Side-chain replacements in an antibody Fv against a Deinococcus GntR-type protein

The starting design is an antibody Fv that sits against an HTH gntR-type domain-containing protein from Deinococcus, mainly through heavy CDR2 and light CDR3. All structures and binding effects described here come from computation, and none from measurement.

Target sequence: MLHLRVDPHSGIPIYLQILTTIKDAIEHGVLRQGDTLPTVRQLATEHRIAPNTVMKAYSELQREGLIESRPGVGTVIIAPSTTTRDLRVNSAIEHFRDAALRLRGLGVPRTTLQEVLSETYGTEEP

Starting design: VH: EVQLEESGGGLVTPGGSLRLSCAASGYTISSYLMSWVRQTPEKRLEWVAFIFGPNGLTSYPDTVKGRFTISRDDAKNTLYLQMSSLQSEDTAMYYCTREEKDTFYYWGRGTTLTVSS VL: QAVVTQESALTTSPGETVTLTCRSSTGAVTTANNANWVQEKPDHLFTGLIGATNNRMAGVPVRFSGSLIGGKAALTITGAQTEDEAIYFCALRYNLQWVFGGGTKLTVL

Here is the predicted structure of the unmutated complex.
């Protein structure tokens, strides 16, 4: 049911691709508390990758308190129920900060960033 | 302004294949959850697929049984639905949608698929 | 498979309050089902009104509200207007999947 895209030639370790994809989906509310992930075997078979690679990603998610194994159910998302919107907002703010820092490093003036912000809010209907 | 325009519908015989397109404008589709939803001749709505995020996380209902593939071309800002092994029950008006704040908020005008002998 | 059930038709008058309901075959509807309400107007004009049970989208009149009542999702229109005549669909989320109800035709006379 749930499918992930994995690129073994991207230069990014496969376990990290799995980990970041699932974390990003949780932060954006696409994966929510109670949702089930594919089993280690299912995901490994689908992408033709070693089960240990999937287990490494799932173990890290579990260590971070984002998933848990439930007997008879499988691997389940345990994301904060009432703060999902706040997590998505905070994540988006950090991505915006990183983009702004990159533009500053390229010598883009503050006024240009201010204009972009003004245009962004001015084109969106309330 | 967010706008979604579906295309590629038509008449197909059972067992055939077809690809639907949805041209999106006013936003970057890779940053949002996009879905296909269809309305049957009986006027029932059925969710068909979603795709989310730069890495293309996807999900499908059992009813499309691995016959449908949702995808997108980020350079063209276009969403696709590749359909194969089409059956008469796949006859519907197909809409692309963009989720906003956990809501099927933006909808296109739809494109019609008819599967008939 | 879950079945989502709505009233097939309801009639109201301008200024009246009307409530549409959305029932799940699997049990009581909760916030985990992320109830959505979608409006269809003539010529296949669809727009989302409410998601996450009660979150009204921008541009949707305040007379529309969402809630959970008696184990069902509910869309309440407080002070219905003639332009509210439409078909209203609910959708409920089950483990990464969405199931739509059959739609309620609202007539405002």
């Amino acid at each position: 049911m749930l499918h992930l895209r994995v690129d073994p030639h991207s230069g990014i370790p496969i376990y990290l691709q799995i980990l970041t994809t699932i974390k990003d989906a949780i932060e954006h509310g696409v994966l929510r508390q109670g949702d089930t992930l594919p089993t280690v075997r299912q995901l490994a078979t689908e992408h033709r990758i070693a089960p240990n690679t999937v287990m490494k990603a799932y173990s890290e998610l579990q260590r971070e308190g984002l998933i848990e194994s439930r007997p008879g159910v499988g691997t389940v998302i345990i994301a904060p129920s009432t703060t999902t919107r706040d997590l998505r907002v905070n994540s988006a703010i950090e991505h915006f900060r990183d983009a702004a820092l990159r533009l500053r490093g390229l010598g883009v003036p503050r006024t240009t960033l201010q204009e972009v912000l003004s245009e962004t809010y001015g084109t969106e209907e309330p | 302004e967010v706008q979604l325009e579906e295309s590629g519908g038509g008449l197909v015989t059972p067992g055939g294949s077809l690809r639907l397109s949805c041209a999106a404008s006013g936003y970057t589709i890779s940053s949002y959850l996009m879905s296909w939803v269809r309305q049957t001749p009986e006027k029932r709505l059925e969710w068909v697929a979603f795709i989310f995020g730069p890495n293309g996380l996807t999900s499908y209902p059992d009813t499309v049984k691995g016959r449908f593939t949702i995808s997108r071309d980020d350079a063209k800002n276009t969403l696709y639905l590749q359909m194969s092994s089409l059956q008469s029950e796949d006859t519907a008006m197909y809409y692309c949608t963009r989720e906003e704040k956990d809501t099927f908020y933006y909808w296109g005008r739809g494109t019609t698929l008819t599967v008939s002998s | 498979q879950a079945v989502v059930t709505q009233e097939s038709a309801l009639t109201t008058s301008p200024g009246e309050t009307v409530t549409l309901t959305c029932r799940s075959s699997t049990g009581a509807v909760t916030t985990a089902n992320n109830a959505n309400w979608v409006q269809e107007k003539p010529d296949h004009l669809f727009t989302g009104l409410i998601g996450a049970t009660n979150n009204r989208m921008a541009g949707v009149p305040v007379r529309f509200s969402g809630s959970l009542i008696g184990g069902k999702a509910a869309l309440t229109i407080t002070g219905a207007q003639t332009e509210d005549e439409a078909i209203y669909f609910c959708a409920l989320r089950y483990n990464l999947q969405w199931v739509f109800g059959g739609g309620t035709k609202l007539t405002v006379l």

Residues are numbered sequentially along each chain. Binder residues are marked heavy or light, and all others belong to the target. Heavy CDR2 lies along the target's N-terminal segment and the helix carrying T21, D24, A25 and H28. Heavy L33, F50 and F52 gather around V30 in the following loop, while light CDR3 reaches M1, L2 and the stretch from V30 to T36. Heavy D102 forms a salt bridge with R32. Each mutant is built on the running best and compared with it.

Mutant 1 carries R to L at light position 93 and N to E at light position 95, and computed binding goes down sharply. Light R93 had formed a salt bridge with D35 and a hydrogen bond to the V30 backbone, while packing against the like-charged R32. Light N95 had hydrogen-bonded to the side chain and backbone of T36. The mutant cannot be placed reliably, so its contacts are unknown. Leucine cannot supply arginine's polar bonds, and glutamate may be repelled by D35.

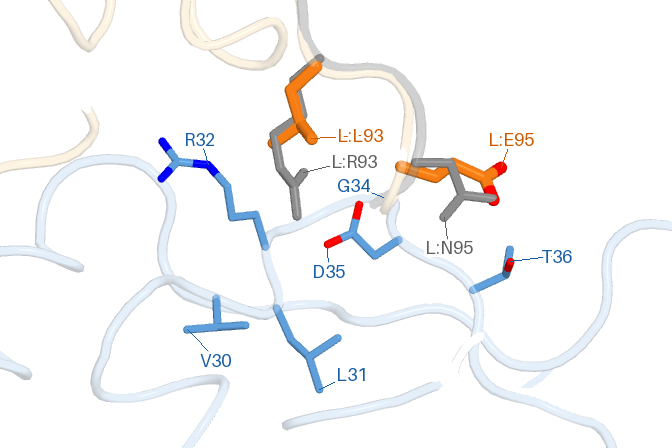
Light R93L and N95E laid onto the earlier pose near V30, R32, D35 and T36, with old side chains gray, new ones orange and target residues blue. Only one of the repeated predictions is pictured each time, with dashes for its possible hydrogen bonds; some don't hold up in repeat predictions, and the text doesn't count them.

Mutant 2 combines L to E at heavy position 57 with R to L at light position 93, a pair predicted to destabilize the complex severely. Heavy L57 had rested against L2, L4 and T21, a largely nonpolar patch where a carboxylate would be costly to bury. The salt bridge to D35 is also given up again. No dependable binding geometry emerges, and either replacement could be responsible.

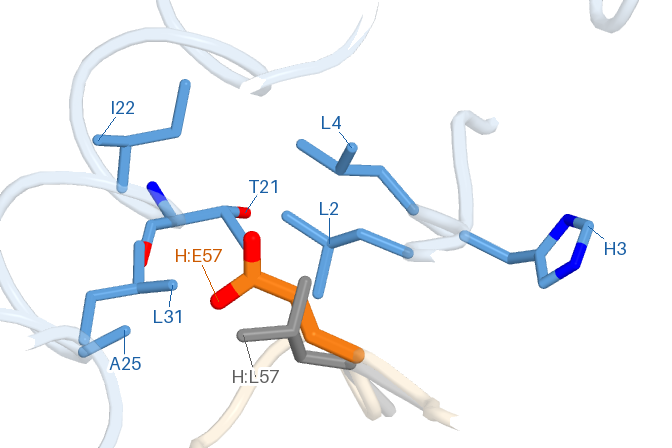
Heavy L57E laid onto the earlier pose near L2, L4, T21 and L31.

In mutant 3, with L to F at heavy position 57 and S to K at heavy position 59, computed binding goes down. Heavy F57 keeps L2 and L4 but trades T21 for A25, V30 and L31. Heavy K59 lies against L2, whereas the serine only grazed M1. Heavy F52 loses its contact with A25, which suggests that the new ring crowds its neighbor.

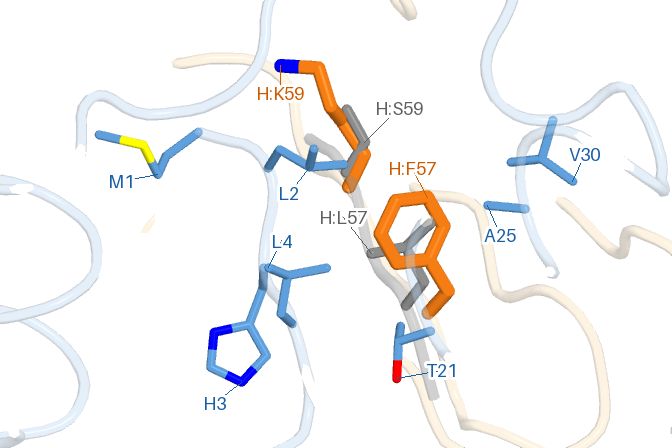
Heavy L57F and S59K near M1, L2, L4, T21, A25 and V30.

Mutant 4 pairs L to F at heavy position 57 with R to V at light position 93, and computed binding falls steeply. Its position on the target is uncertain. Because heavy F57 still allowed a defined complex in mutant 3, suspicion falls on light V93, which cannot reproduce the arginine's bonds to D35 and V30.

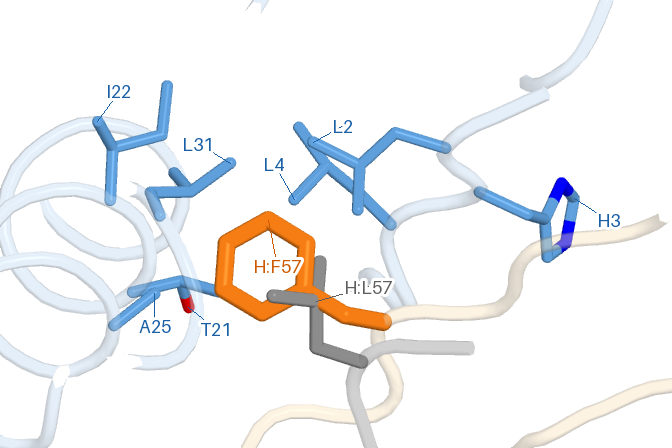
Heavy L57F with L2, L4, T21 and A25.

Mutant 5, with D to E at heavy position 102 and L to K at light position 96, leaves computed binding about level. The longer heavy E102 keeps the salt bridge to R32 and adds another to R88. Light K96 retains the leucine's packing on L2, L31 and D35 and gains hydrogen bonds to T36. The contacts do not explain why these additions bring no benefit, and the starting design remains the running best.

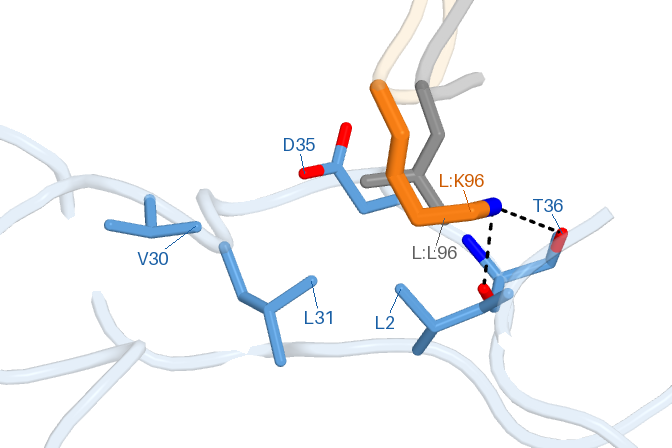
Light L96K with L2, L31, D35 and T36.

Mutant 6 has N to M at heavy position 55 and L to E at heavy position 57, which together are predicted to destabilize the complex greatly. The pose is too uncertain to yield contacts. Methionine gives up the asparagine's hydrogen bond to T21, and glutamate again puts charge where leucine met L2 and L4. With light R93 intact, replacements in heavy CDR2 appear sufficient to unseat the Fv.

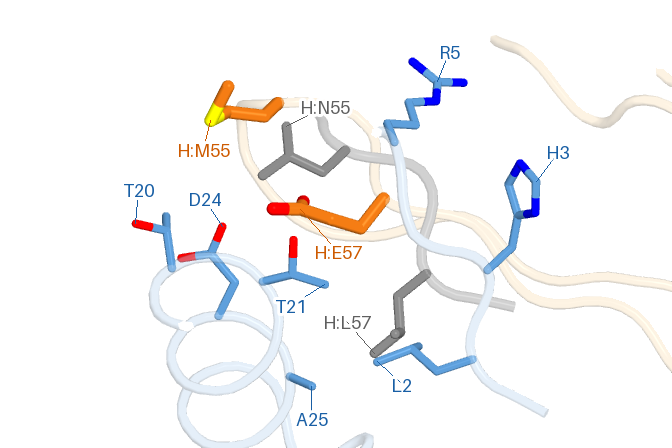
Heavy L57E and N55M with L2, R5, T21 and D24.

With F to Y at heavy position 52 and K to Y at heavy position 101, mutant 7 is predicted to stabilize the complex. Heavy Y52 keeps the ring's packing on A25, H28 and V30, and its hydroxyl allows hydrogen bonds to D24 and H28. Heavy K101 had no lasting contact, whereas the tyrosine lies against L87, R88 and S91 on another helix. Along that same helix, heavy Y32 now meets H95, and light N55 touches T84 and hydrogen-bonds to R88. Either tyrosine could account for the gain, and both enter the running best.

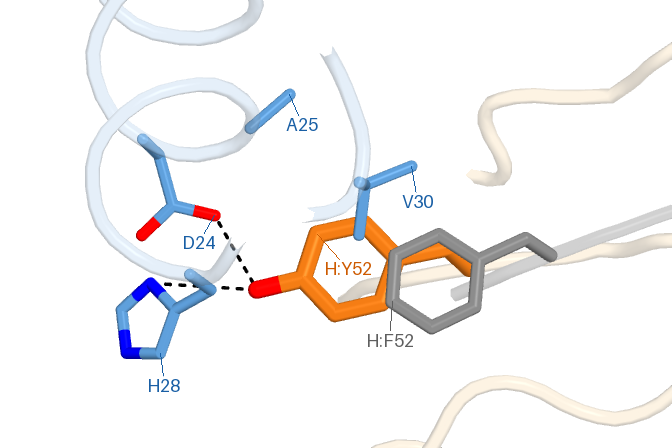
Heavy F52Y with D24, A25, H28 and V30.

Mutant 8 introduces N to V at heavy position 55 and L to I at heavy position 57, and computed binding goes down. Heavy V55 touches T21 but cannot hydrogen-bond to it as the asparagine did. Heavy I57 keeps L2 and L4 and also reaches T21, while light N95 loses its packing on D35. The missing hydrogen bond is a plausible cause, although isoleucine's different branching may also matter.

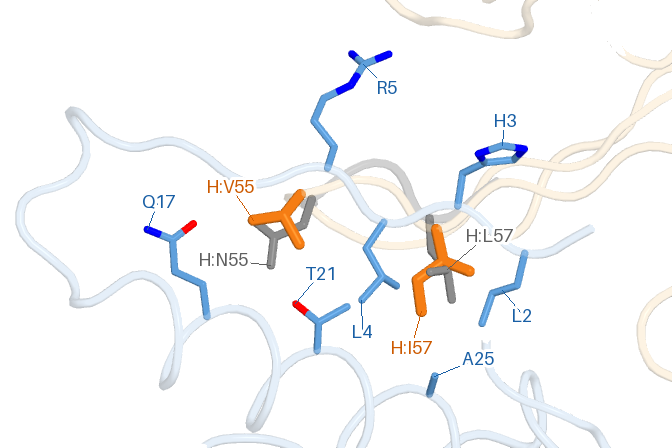
Heavy L57I and N55V near L2, L4 and T21.

In mutant 9, with Y to W at heavy position 32 and L to Y at light position 96, computed binding goes up. Heavy W32 gives up the tyrosine's hydrogen bond to H95 but spreads across S91, E94 and H95. Around it, heavy S31 gains a hydrogen bond to E94, and the backbones of heavy T28 and G26 bond to D98 and R102, respectively. Light Y96 keeps L2 and D35 and exchanges L31 for M1. A backbone bond between heavy Y60 and M1 is lost, as is light N95 packing on D35. Closer seating of heavy CDR1 may outweigh these losses, though neither replacement is tested alone. Both are carried forward.

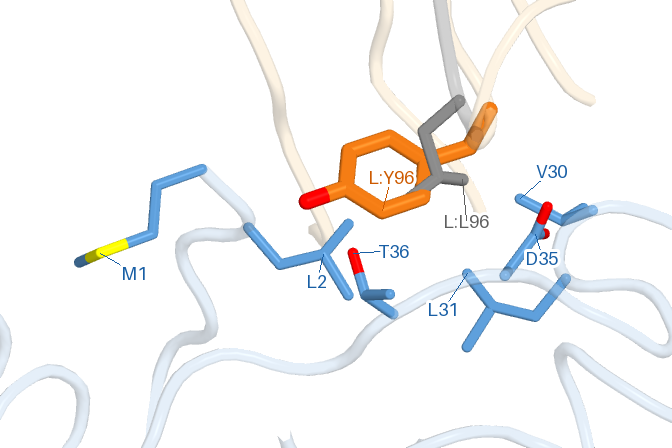
Light L96Y with M1, L2, L31 and D35.

Mutant 10 carries Y to R at heavy position 27 and Y to S at heavy position 52, and is predicted to destabilize the complex. Heavy R27 packs against and hydrogen-bonds to H95, where the tyrosine had only brushed D98, but heavy G26 and T28 lose their bonds to R102 and D98. Heavy S52 retains only V30, apparently too short to reach D24, A25 and H28. Either set of losses could explain the decline.

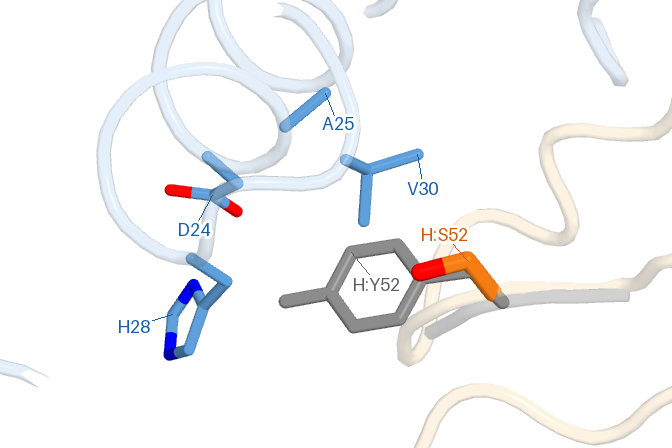
Heavy Y52S with D24, A25, H28 and V30.

Mutant 11 brings together T to Y at heavy position 58 and Y to L at heavy position 101, and computed binding goes up. Heavy Y58 preserves the backbone hydrogen bond with H3 and adds packing against H3 and L4. Heavy G56 gains a backbone bond with R5, and heavy L57 reaches L31. Heavy L101 keeps L87 and R88 but lets go of S91, so a ring seems unnecessary there. The longer pairing with the N-terminal segment may underlie the gain, and this mutant becomes the running best.

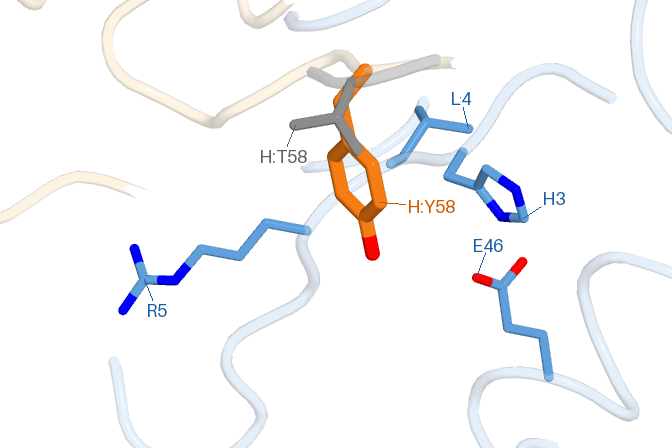
Heavy T58Y with H3, L4, R5 and E46.

In mutant 12, with Y to N at heavy position 52 and N to D at light position 95, computed binding goes down. Like serine, heavy N52 touches only V30. The contacts of heavy F50 with V30, heavy N55 with T21 by hydrogen bond, and heavy G56 with R5 also lapse. Light D95 keeps the hydrogen bonds to T36 but sets a negative charge beside D35. Both the missing ring and this repulsion could contribute.

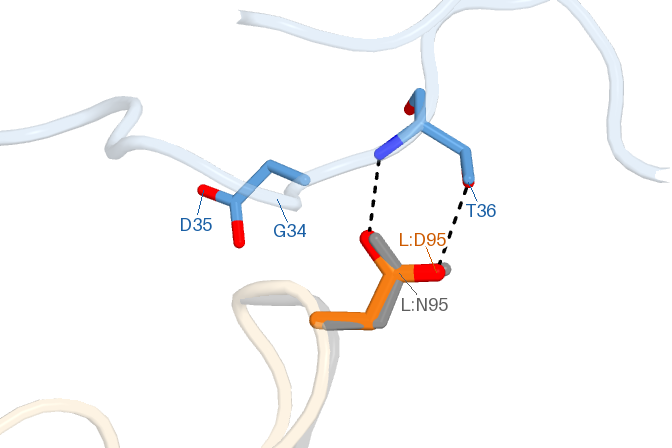
Light N95D with G34, D35 and T36.

Mutant 13, with Y to Q at heavy position 58 and L to N at heavy position 101, is predicted to destabilize the complex strongly. Heavy Q58 keeps the backbone bond with H3 but not the packing on H3 and L4. Heavy N101 leaves L87 and scarcely reaches R88. Heavy G56 also loses its bond with R5, and heavy S31 and W32 lose E94. These smaller, polar side chains seem to loosen two separate patches at once.

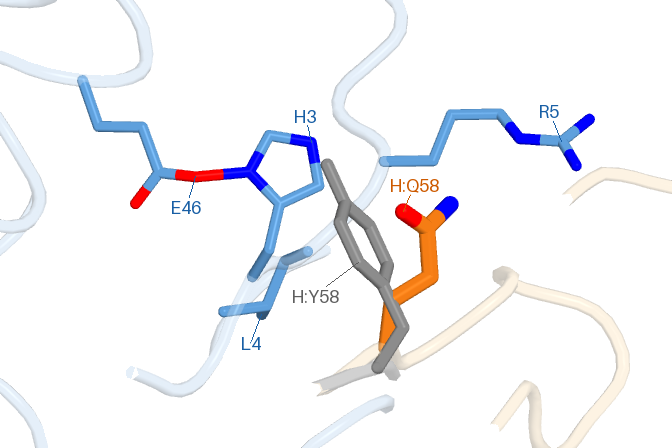
Heavy Y58Q with H3, L4, R5 and E46.

Mutant 14 has L to Q at heavy position 33 and G to S at heavy position 56, and computed binding is essentially unchanged. Heavy Q33 rests on V30 as the leucine did, and heavy S56 maintains the backbone bond with R5. Preserved contacts fit the neutral result, and neither replacement is kept.

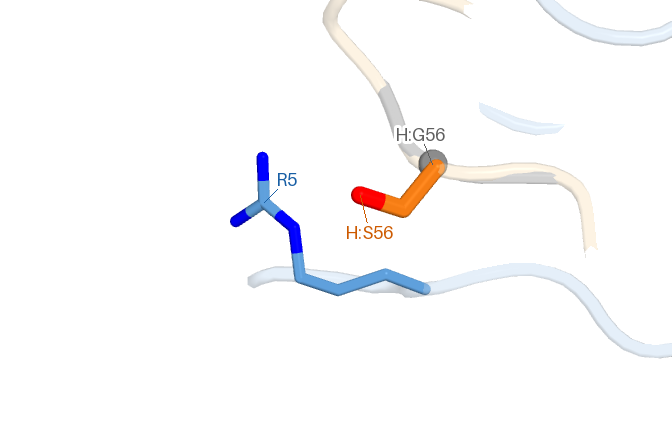
Heavy G56S with R5.

The best design overall is mutant 11, whose computed binding is far above that of the start and whose interface is predicted with confidence. It differs from the start by heavy W32, Y52, Y58 and L101 and light Y96.

Final design: VH: EVQLEESGGGLVTPGGSLRLSCAASGYTISSWLMSWVRQTPEKRLEWVAFIYGPNGLYSYPDTVKGRFTISRDDAKNTLYLQMSSLQSEDTAMYYCTREELDTFYYWGRGTTLTVSS VL: QAVVTQESALTTSPGETVTLTCRSSTGAVTTANNANWVQEKPDHLFTGLIGATNNRMAGVPVRFSGSLIGGKAALTITGAQTEDEAIYFCALRYNYQWVFGGGTKLTVL

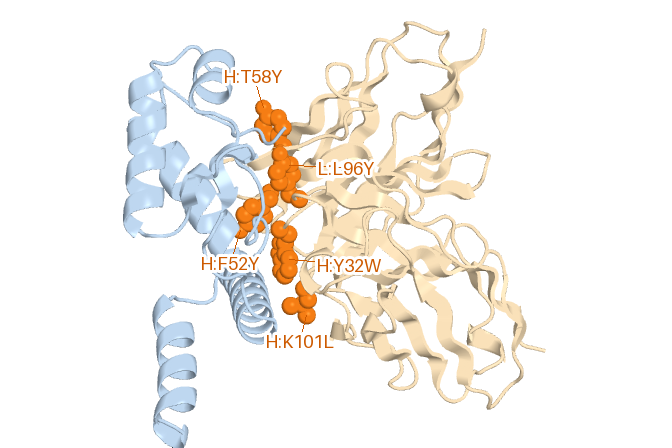
The whole final complex, with the target pale blue, the binder pale orange and the side chains that differ from the start as orange spheres.

Because the replacements come in pairs, preferences at single positions are inferences. Against the N-terminal segment, the predictions favor backbone pairing with H3 and R5, leucine at heavy 57 on the L2 and L4 patch, and aromatic rings at heavy 58 and light 96. On the adjoining helix, they favor asparagine at heavy 55 for T21 and tyrosine at heavy 52, which both packs and hydrogen-bonds at D24 and H28. The loop from V30 to T36 suits arginine at light 93, a neutral amide at light 95 and an acid at heavy 102. The helix bearing L87 and H95 suits tryptophan at heavy 32 and a sizable hydrophobic side chain at heavy 101. The predictions argue against replacing light R93 with an aliphatic residue, placing acids at heavy 57 or light 95, and putting smaller polar side chains at heavy 52, 58 or 101.